Our target was an HTH merR-type domain-containing protein from Bacteroidota, and this sequence may represent just one domain of it: MLYSIGEVADMFDVNVSHIRYWENQFEALKPVKNKKGNRQFTPKDLETIRMIHHLVKERGLTIDGARKKLKENPEDTLNNFEVVKRLQDIRQELIAIKQGLGENEN

Our starting binder was an antibody Fv, made of a heavy and a light variable domain: VH: EVQLVESGGGLVQPGGSLRLSCAASGFTMSGRAMHWVRQAPGKGLEWVASISPKISLTSYADSVKGRFTISADTSKNTAYLQMNSLRAEDTAVYYCARMARSSDSSDDDARIDYWGQGTLVTVSS VL: DIQMTQSPSSLSASVGDRVTITCRASQSIGDDLAWYQQKPGKAPKLLIYSASKLASGVPSRFSGSRSGTDFTLTISSLQPEDFATYYCQQYYWFTRTFGQGTKVEIK

The predicted pose of the binder on its target:
């Protein structure tokens, strides 16, 4: 269960160069490289990227602010992100159930 | 051949709801970010929402946040836009759009490379 | 949000003219800018991505460039089929913003 940098960029709807930039800016994001030197992202790496996305996009932090937040309180940041992610997942499941049931109109 | 076919547009009163569909063919949607972009009559383009179906990552323009919900059913190769609490300023042609695939070895970018034909939503009393 | 200020809003030019259209970003966006062409009643079509890369099937008379936060679309020799509205779009990180559009009329 390893992902290439192109797959990660597609998943997060960003350029490959942005993923490389975050790798350079965030100590917590250090994907291993294979024998050919290509980056191999684990599911944990994807969760780190999703957390950075949350801090920058949804909380409006600068890159420096997000980096400090991750270093100062990694457990608190992960807990808050996990709660938000779970709420988003639940919302998506509810929408899918509603669509699958064939909605009644009034 | 790649096709994106939007449907579900129509006339609705302010405060009403509408669900748009974007049926994709010629590619597998689970591997691509999908976007909704709208264009009010005689006006320019406005990005509305995006979804990365594989990880269910969604983003919204501030103008629709809290009222619109983007979703995808990858088993049906279809994206959706649920629009609630509609306003007159939501009147537009709504386009479904696909993001280009990134390569592992280049700085290929997150650009829209294909657009559907659009579906008209009119919000009027 | 990143604002894209596009100019001019419209222009008229003759076949064969060199046409330039500009967009300015409200902050640095690197090369994360695309140009689209939209003809009346049609969906937009990608022309340029990464500020300067020509999309597949697009004639070589179209080109793009960047200087800082200023971006330029150039049509080196305007053709009758280039009558359209042109939009820039930034896609820096997770946001997407279009310029207001430039309508090109051919005399």
């Amino acid at each position: 269960m390893l992902y290439s940098i192109g797959e990660v960029a597609d998943m997060f709807d960003v350029n490959v160069s942005h993923i490389r930039y975050w790798e350079n800016q965030f100590e917590a994001l250090k994907p291993v490289k294979n024998k050919k030197g290509n980056r191999q992202f684990t599911p944990k790496d994807l969760e780190t990227i999703r957390m950075i996305h949350h801090l920058v996009k949804e909380r409006g932090l600068t890159i420096d602010g997000a980096r400090k937040k991750l270093k100062e309180n990694p457990e608190d940041t992960l807990n808050n992100f996990e709660v938000v992610k779970r709420l988003q997942d639940i919302r998506q499941e509810l929408i899918a159930i509603k669509q699958g049931l064939g909605e009644n109109e009034n | 051949e790649v096709q994106l076919v939007e449907s579900g547009g129509g006339l609705v009163q302010p405060g009403g709801s509408l669900r748009l569909s974007c049926a994709a063919s010629g590619f597998t949607m689970s591997g691509r970010a999908m976007h909704w972009v709208r264009q009010a009559p005689g006006k320019g383009l406005e990005w509305v929402a995006s979804i990365s179906p594989k990880i269910s990552l969604t983003s919204y323009a501030d103008s629709v946040k809290g009222r619109f919900t983007i979703s995808a059913d990858t088993s049906k190769n279809t994206a959706y836009l649920q629009m609630n609490s509609l306003r007159a300023e939501d009147t537009a042609v709504y386009y479904c759009a696909r993001m280009a695939r990134s390569s592992d070895s280049s700085d290929d970018d997150a650009r829209i490379d294909y657009w559907g034909q659009g579906t008209l939503v009119t919000v009027s009393s | 949000d990143i604002q894209m200020t596009q100019s001019p809003s419209s222009l008229s030019a003759s076949v064969g003219d060199r046409v330039t259209i500009t967009c300015r970003a409200s902050q640095s966006i690197g090369d994360d800018l695309a140009w689209y062409q939209q003809k009346p009643g049609k969906a937009p079509k990608l022309l340029i991505y990464s500020a300067s890369k020509l999309a597949s099937g697009v004639p070589s008379r179209f080109s793009g460039s960047r200087s800082g936060t200023d971006f330029t679309l150039t049509i080196s020799s305007l053709q009758p089929e280039d009558f359209a509205t042109y939009y820039c779009q930034q896609y820096y990180w997770f946001t997407r913003t279009f310029g207001q559009g430039t309508k090109v009329e051919i005399k």

I'll mark the antibody's residues H: for heavy and L: for light, numbered sequentially along each chain rather than by an antibody convention. Residues without a prefix belong to the target.

The site was mostly helical. Near the N terminus, D10, M11 and F12 led into a short loop of D13, V14 and N15, followed by a helix bearing H18, Y21 and W22. Further helical residues included L46, R50, H53 and K57, with Q92, I95 and Q99 toward the far end of the chain.

All the structures and binding effects here came from computation, not measurement. Each mutant was built on the best design so far, which I'll call the template. At first that was the starting antibody, which had no reliable placement on the target.

We began with D to G at position H:104 and W to T at position L:93. For this mutant, predicted affinity fell relative to the template. The swaps took an acid out of CDR-H3 and a large aromatic ring out of CDR-L3. Neither template nor mutant docked convincingly, so I can't point to a lost contact or separate the two effects.

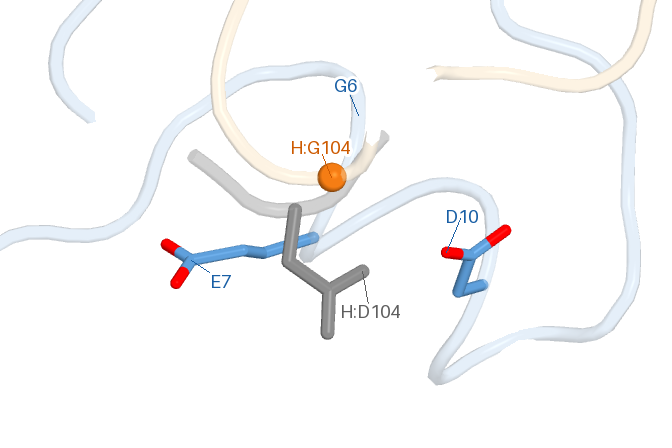
D to G at position H:104 near target G6, E7 and D10, with the old side chain in gray, the new one in orange and target residues in blue. The close-ups each come from a single predicted structure, whose polar contacts are dashed; the text counts only contacts that most of the models share.

With Y to L at position L:92 and F to V at position L:94 in place, the binder was predicted to underperform the template. Both swaps replaced a CDR-L3 ring with a smaller aliphatic group. That left less surface available for packing, but with no trustworthy complex, the cause stayed open.

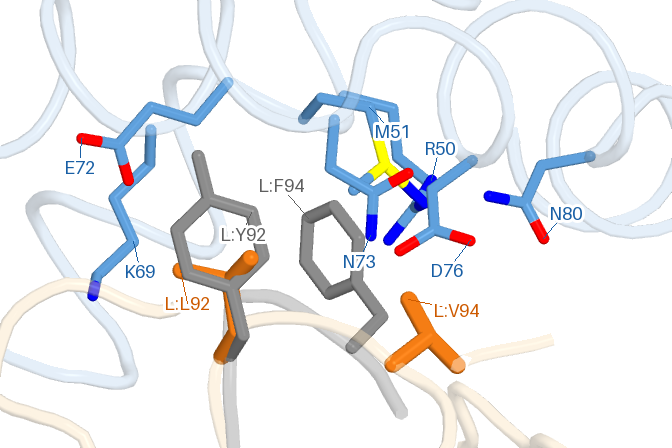
Y to L at position L:92 and F to V at position L:94, with target residues including R50, M51, K69 and N73.

For the mutant with S to R at position H:102 and S to I at position H:103, modelled binding probably deteriorated. Neighbouring serines in CDR-H3 became a long cation and a branched hydrophobe, and the extra bulk gave the antibody no definite seat on the target.

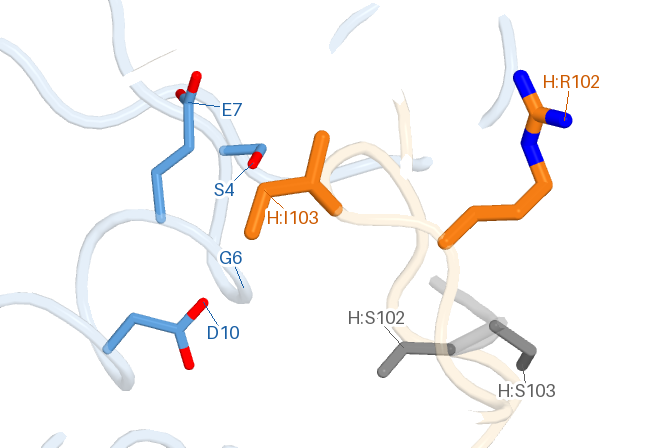
S to R at position H:102 and S to I at position H:103, near target S4, G6, E7 and D10.

Next came S to R at position H:52 with D to P at position H:104: predicted binding went down. This pair made the binder more positive and put a backbone constraint into CDR-H3. The docking remained uncertain, so contacts offered no explanation.

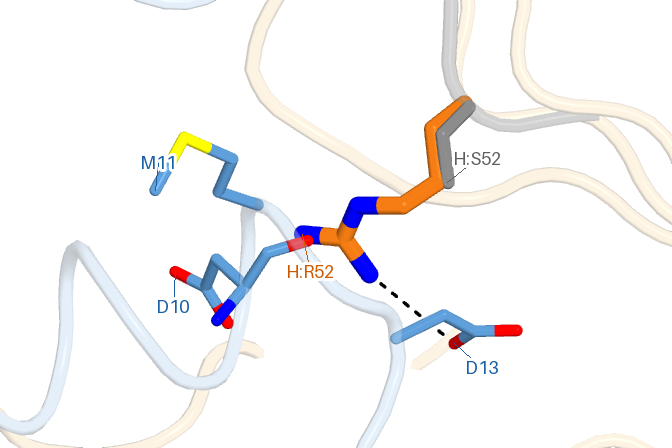
S to R at position H:52, shown with target D10, M11 and D13.

The binder was then changed by S to D at position H:52 and T to S at position L:95. What followed was a predicted impairment of binding, again without a dependable pose. Both signs of charge had now been tried at H:52, in CDR-H2, although each came with a second swap that could have been responsible.

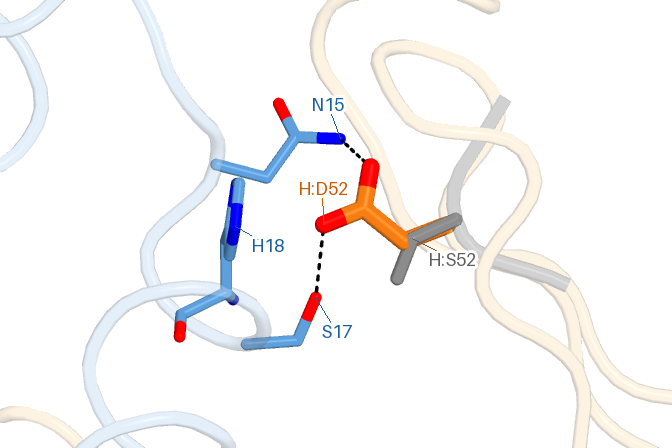
S to D at position H:52, shown with target N15, S17 and H18.

For D to V at position H:107 together with Y to G at position L:92, computed affinity dropped below the template's. An acid in CDR-H3 became hydrophobic, and a CDR-L3 residue lost its side chain altogether. The complex was too ill defined to say which mattered.

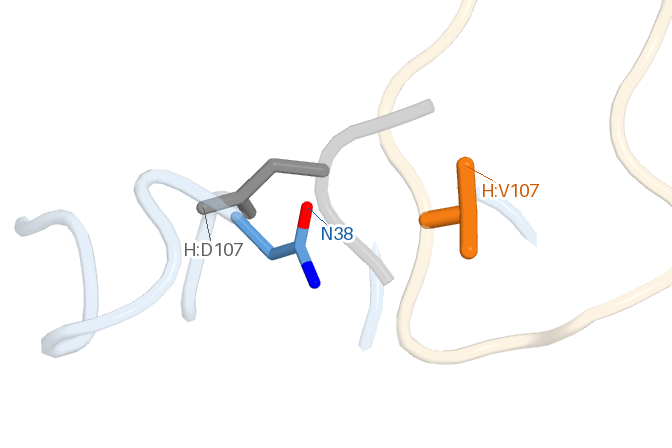
D to V at position H:107, shown with target N38.

With I to A at position H:55 as its only swap, the binder was expected to do worse than the template. Alanine trimmed away most of a hydrophobic side chain in CDR-H2. I had no firm contacts to read, but the result suggested that nonpolar bulk was useful there.

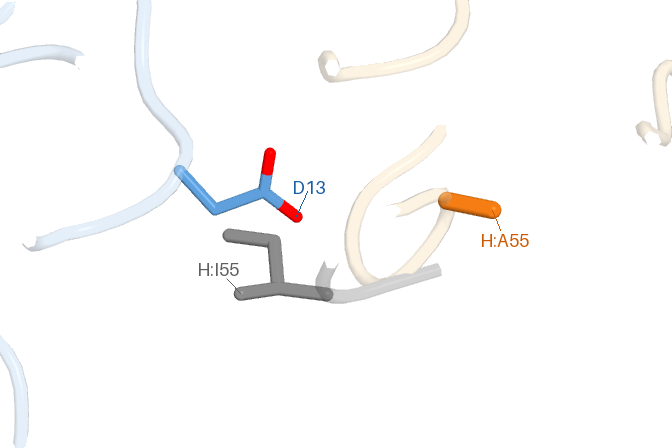
I to A at position H:55, shown with target D13.

For I to F at position H:55, predicted binding improved, and by a large margin. Where the isoleucine version had no settled position, this mutant docked with H:F55 against target M11, F12, L46 and R50. Those residues offered a largely hydrophobic surface, including an aromatic partner and an arginine that could lie alongside a ring.

So alanine, isoleucine and phenylalanine ranked in order of increasing size. My inference is that the broad ring covered this patch well enough to anchor the antibody. This mutant became the template.

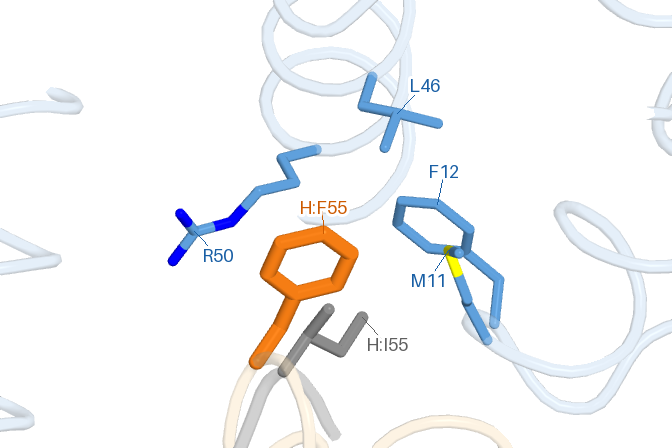
I to F at position H:55, among target M11, F12, L46 and R50.

Now take S to P at position H:52 with Y to Q at position L:92: computed binding went down steeply. In the template, H:S52 made a hydrogen bond to the backbone of target M11, while L:Y92 only grazed H18. The mutant lost its defined pose. Proline had no hydroxyl to offer and might also have distorted the loop carrying H:F55, so it was my main suspect, though the pair didn't isolate it.

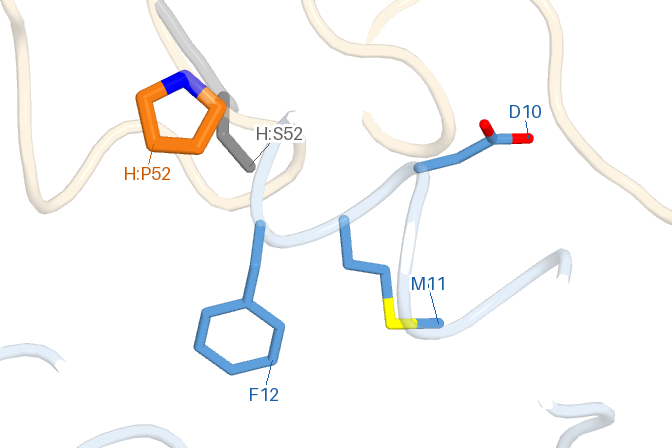
S to P at position H:52, overlaid on the template's pose beside target D10, M11 and F12.

Another mutant carried T to G at position H:58 and S to Y at position H:102. The predicted consequence was severe impairment. H:T58 had used its backbone to hydrogen-bond with target K57, and H:S102 had brushed V16. Afterwards, the antibody could no longer be placed reliably. Glycine could in principle have kept a backbone bond, so perhaps it loosened CDR-H2, or perhaps tyrosine was too bulky for its place in CDR-H3.

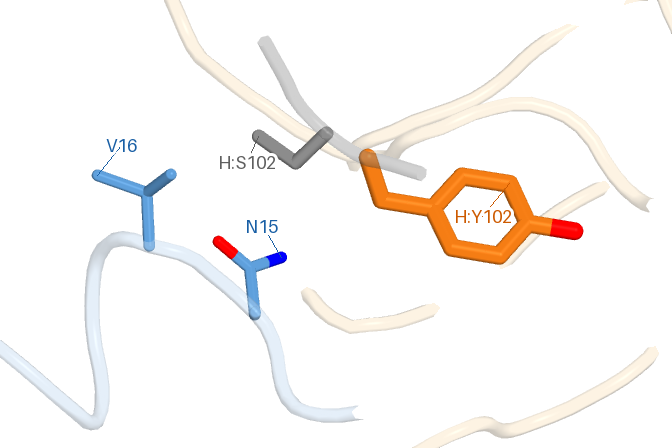
S to Y at position H:102, shown with target N15 and V16.

For L to D at position H:57 plus S to K at position H:102, predicted affinity fell far below the template's. H:L57 had rested against target F12 and H53, sharing F12 with H:F55, whereas H:S102 had only its slight contact with V16. No convincing complex survived. Putting a carboxylate against an aromatic surface was plausibly costly, since it would have had to shed water, but the lysine may have contributed too.

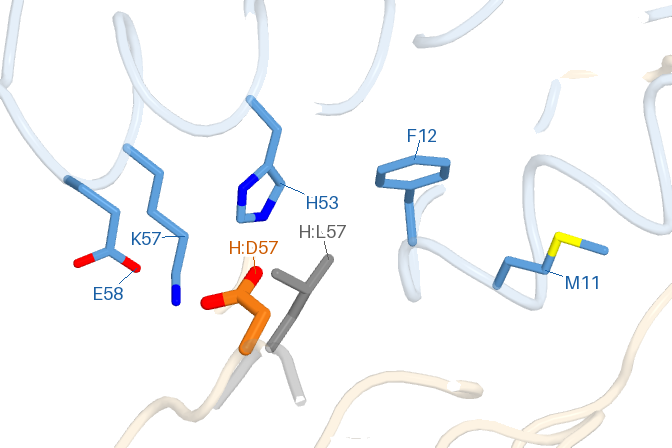
L to D at position H:57, overlaid on the template's pose near target M11, F12, H53, K57 and E58.

With S to A at position H:50 and L to Y at position H:57, the binder badly underperformed the template in the prediction. Alanine removed the hydroxyl that had hydrogen-bonded to target D13, and tyrosine put a longer, stiffer group where leucine had met F12 and H53. The docking became uncertain. Either a missing bond or crowding could have done that, so a ring that suited H:55 was no guarantee for a position nearby.

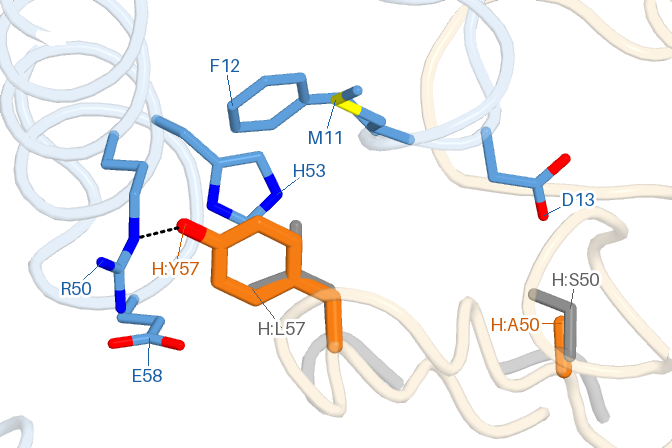
S to A at position H:50 and L to Y at position H:57, with target residues including F12, D13, R50 and H53.

For A to K at position H:33 with W to Y at position L:93, modelled binding deteriorated sharply. The small H:A33, in CDR-H1, had sat against target D13, and L:W93 had lain against H18, Y21 and W22. You might have expected lysine to pair with the aspartate, but the mutant had no clear pose. There may have been no room for lysine, or the smaller ring at L:93 may have been enough to undo the fit.

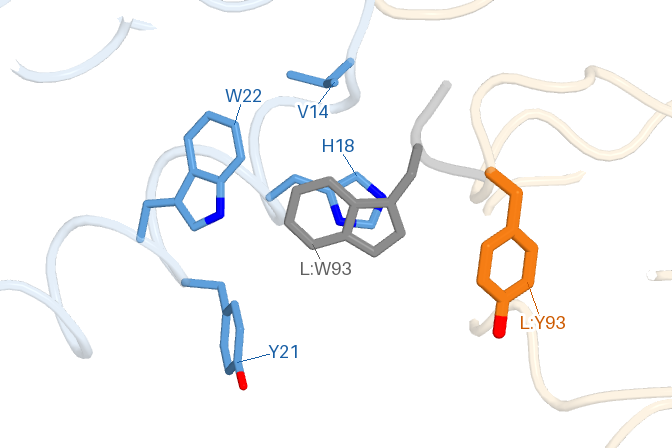
W to Y at position L:93 in the double mutant, overlaid on the template's pose near target V14, H18, Y21 and W22.

A word on Y to F at position L:92 with F to Y at position L:94: expected binding went down. L:92 gave up its faint contact with target H18. L:F94 had nestled among V14, W22, H53 and K57, but tyrosine kept only K57, and L:R96 lost its hydrogen bond to the backbone of D13. I suspect the added hydroxyl was poorly accommodated beside V14 and W22, although the two swaps weren't tested apart.

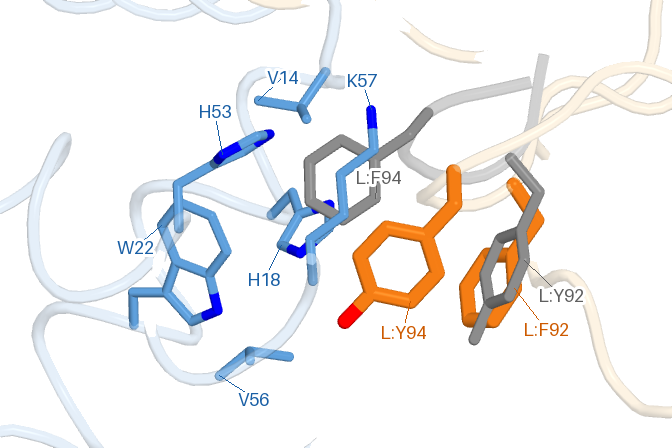
Y to F at position L:92 and F to Y at position L:94, with target V14, H18, W22, H53, V56 and K57.

The template was next changed by W to Y at position L:93 alone. What followed was a large predicted loss of binding. The tryptophan's packing against target H18, Y21 and W22 gave way to a complex with no reliable geometry. This cluster of rings apparently needed the broad indole, and simply being aromatic wasn't enough. This swap could also have accounted for the earlier double mutant, which left lysine at H:33 unjudged.

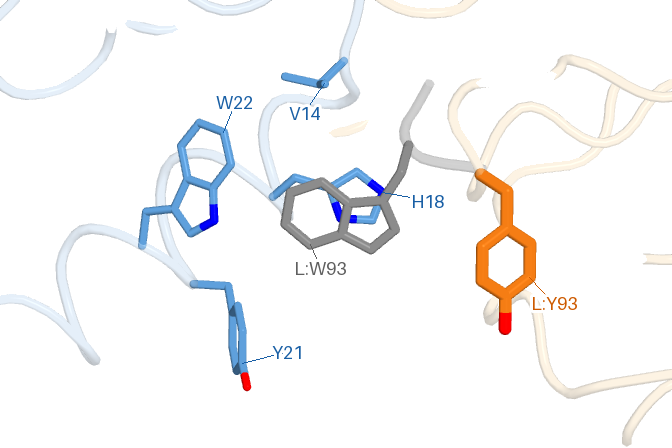
W to Y at position L:93 alone, overlaid on the template's pose near target V14, H18, Y21 and W22.

For Y to F at position L:91 and F to M at position L:94, computed affinity declined relative to the template. L:91 stayed peripheral, skimming target N15 before and both D13 and N15 after. Methionine, however, abandoned the phenylalanine's place among V14, W22, H53 and K57, and only just reached F12 and D13.

The antibody shifted as well. H:F55 gained a backbone hydrogen bond to R50, and H:R101 settled against A9 and D10. But the hydrogen bonds from H:T58 to K57 and from L:D32 to H18 disappeared, as did the packing of L:W93 against Y21. My reading is that the ring at L:94 had helped hold the whole interface in register.

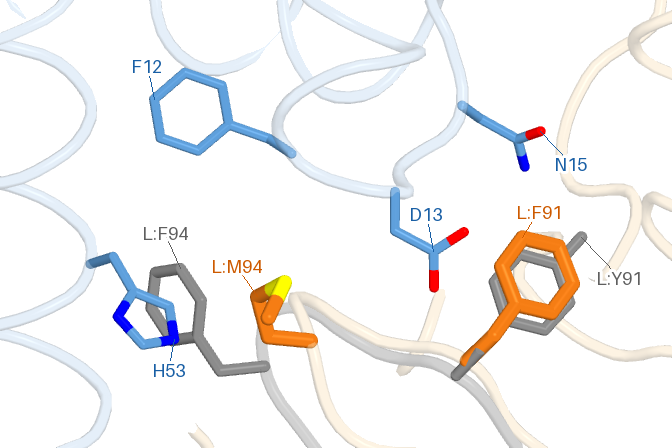
Y to F at position L:91 and F to M at position L:94, with the template overlaid on the new pose near target F12, D13, N15 and H53.

With S to G at position H:56 and D to G at position H:109, the binder was predicted to outperform the template. The contacts changed little. H:S56 had lightly touched target Q92, and glycine lightly touched R91 too. H:D109 had no consistent partner, while its replacement just reached N15.

Such faint contacts hardly explained the gain. Glycine may have let the loops adjust, or removing an acid may have helped near a surface bearing D10 and D13. Both swaps were carried forward, joining H:F55 in the template.

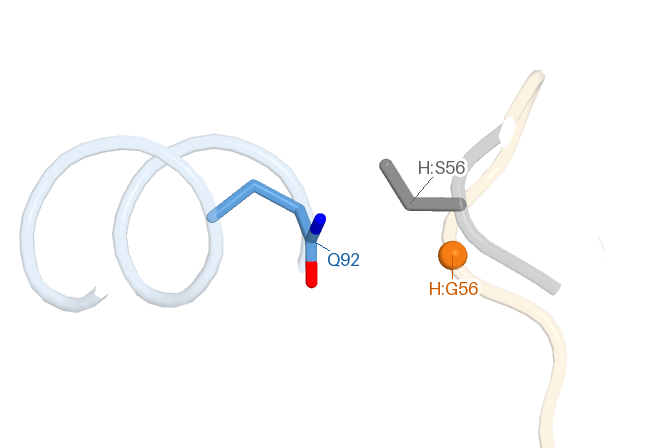
S to G at position H:56, shown with target Q92.

For M to S at position H:99 and R to S at position H:101, binding probably improved, according to the prediction. In CDR-H3, H:M99 had merely grazed target D13, whereas serine hydrogen-bonded to it. H:101 kept only a marginal contact with D10. Elsewhere, H:P53 came to rest against D10 and M11, and H:D104 against I5, while H:H35 lost its hydrogen bond to D13 and L:R96 lost its bond to that residue's backbone.

A small hydroxyl was a natural partner for the aspartate, and shedding long side chains may have allowed a closer approach. The credit belonged to the pair, and both swaps were kept.

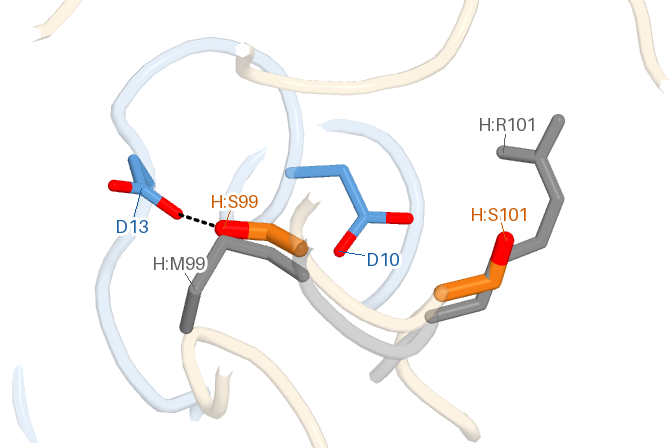
M to S at position H:99 and R to S at position H:101, beside target D10 and D13.

That mutant was the best design overall, and this was its sequence: VH: EVQLVESGGGLVQPGGSLRLSCAASGFTMSGRAMHWVRQAPGKGLEWVASISPKFGLTSYADSVKGRFTISADTSKNTAYLQMNSLRAEDTAVYYCARSASSSDSSDDGARIDYWGQGTLVTVSS VL: DIQMTQSPSSLSASVGDRVTITCRASQSIGDDLAWYQQKPGKAPKLLIYSASKLASGVPSRFSGSRSGTDFTLTISSLQPEDFATYYCQQYYWFTRTFGQGTKVEIK

It carried H:F55, H:G56, H:S99, H:S101 and H:G109, with the light chain unchanged. It was predicted to bind far better than the starting antibody, with moderate confidence in the modelled interface.

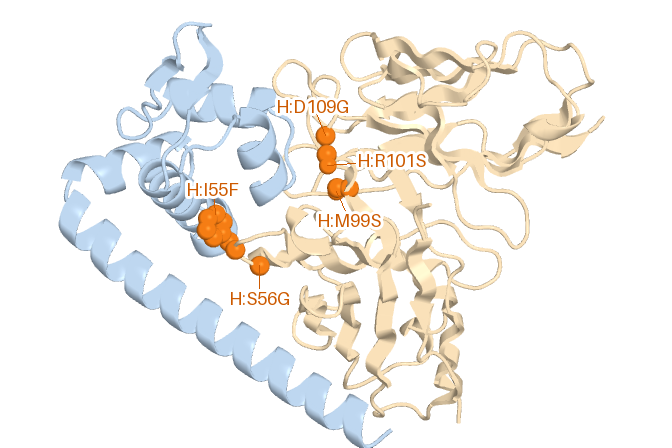
The whole final complex, with the target in pale blue, the binder in pale orange and the side chains that differ from the start as orange spheres.

So what did this target want from a binder? Above all, the predictions favored well-fitted hydrophobic side chains on two patches. On the heavy side, that meant phenylalanine at H:55 against F12, L46 and R50, with leucine at H:57 against F12 and H53. On the light side, it meant tryptophan at L:93 against H18, Y21 and W22, with phenylalanine at L:94 among V14, W22, H53 and K57. The evidence was cleanest for H:55 and L:93, where swaps were tested alone.

Around those patches, the favored design supplied mostly short polar partners. Target D13 took a hydrogen bond from H:S99 and a salt bridge from L:R96. H:S52 bonded to the backbone of M11, H:S102 to D10, H:D104 to S4, H:D107 to S17, and L:D32 to N15 and H18. The heavy framework added contacts with I95, Q99 and E103, which no swap probed.

At lightly engaged positions, the predictions favored small residues, as paired glycines at H:56 and H:109 and as serine at H:101 alongside H:S99. They argued against shrinking H:55 or L:93. More tentatively, since those swaps came in pairs, they argued against proline or charge at H:52, aspartate or tyrosine at H:57, bulk at H:102, and giving up the phenylalanine at L:94.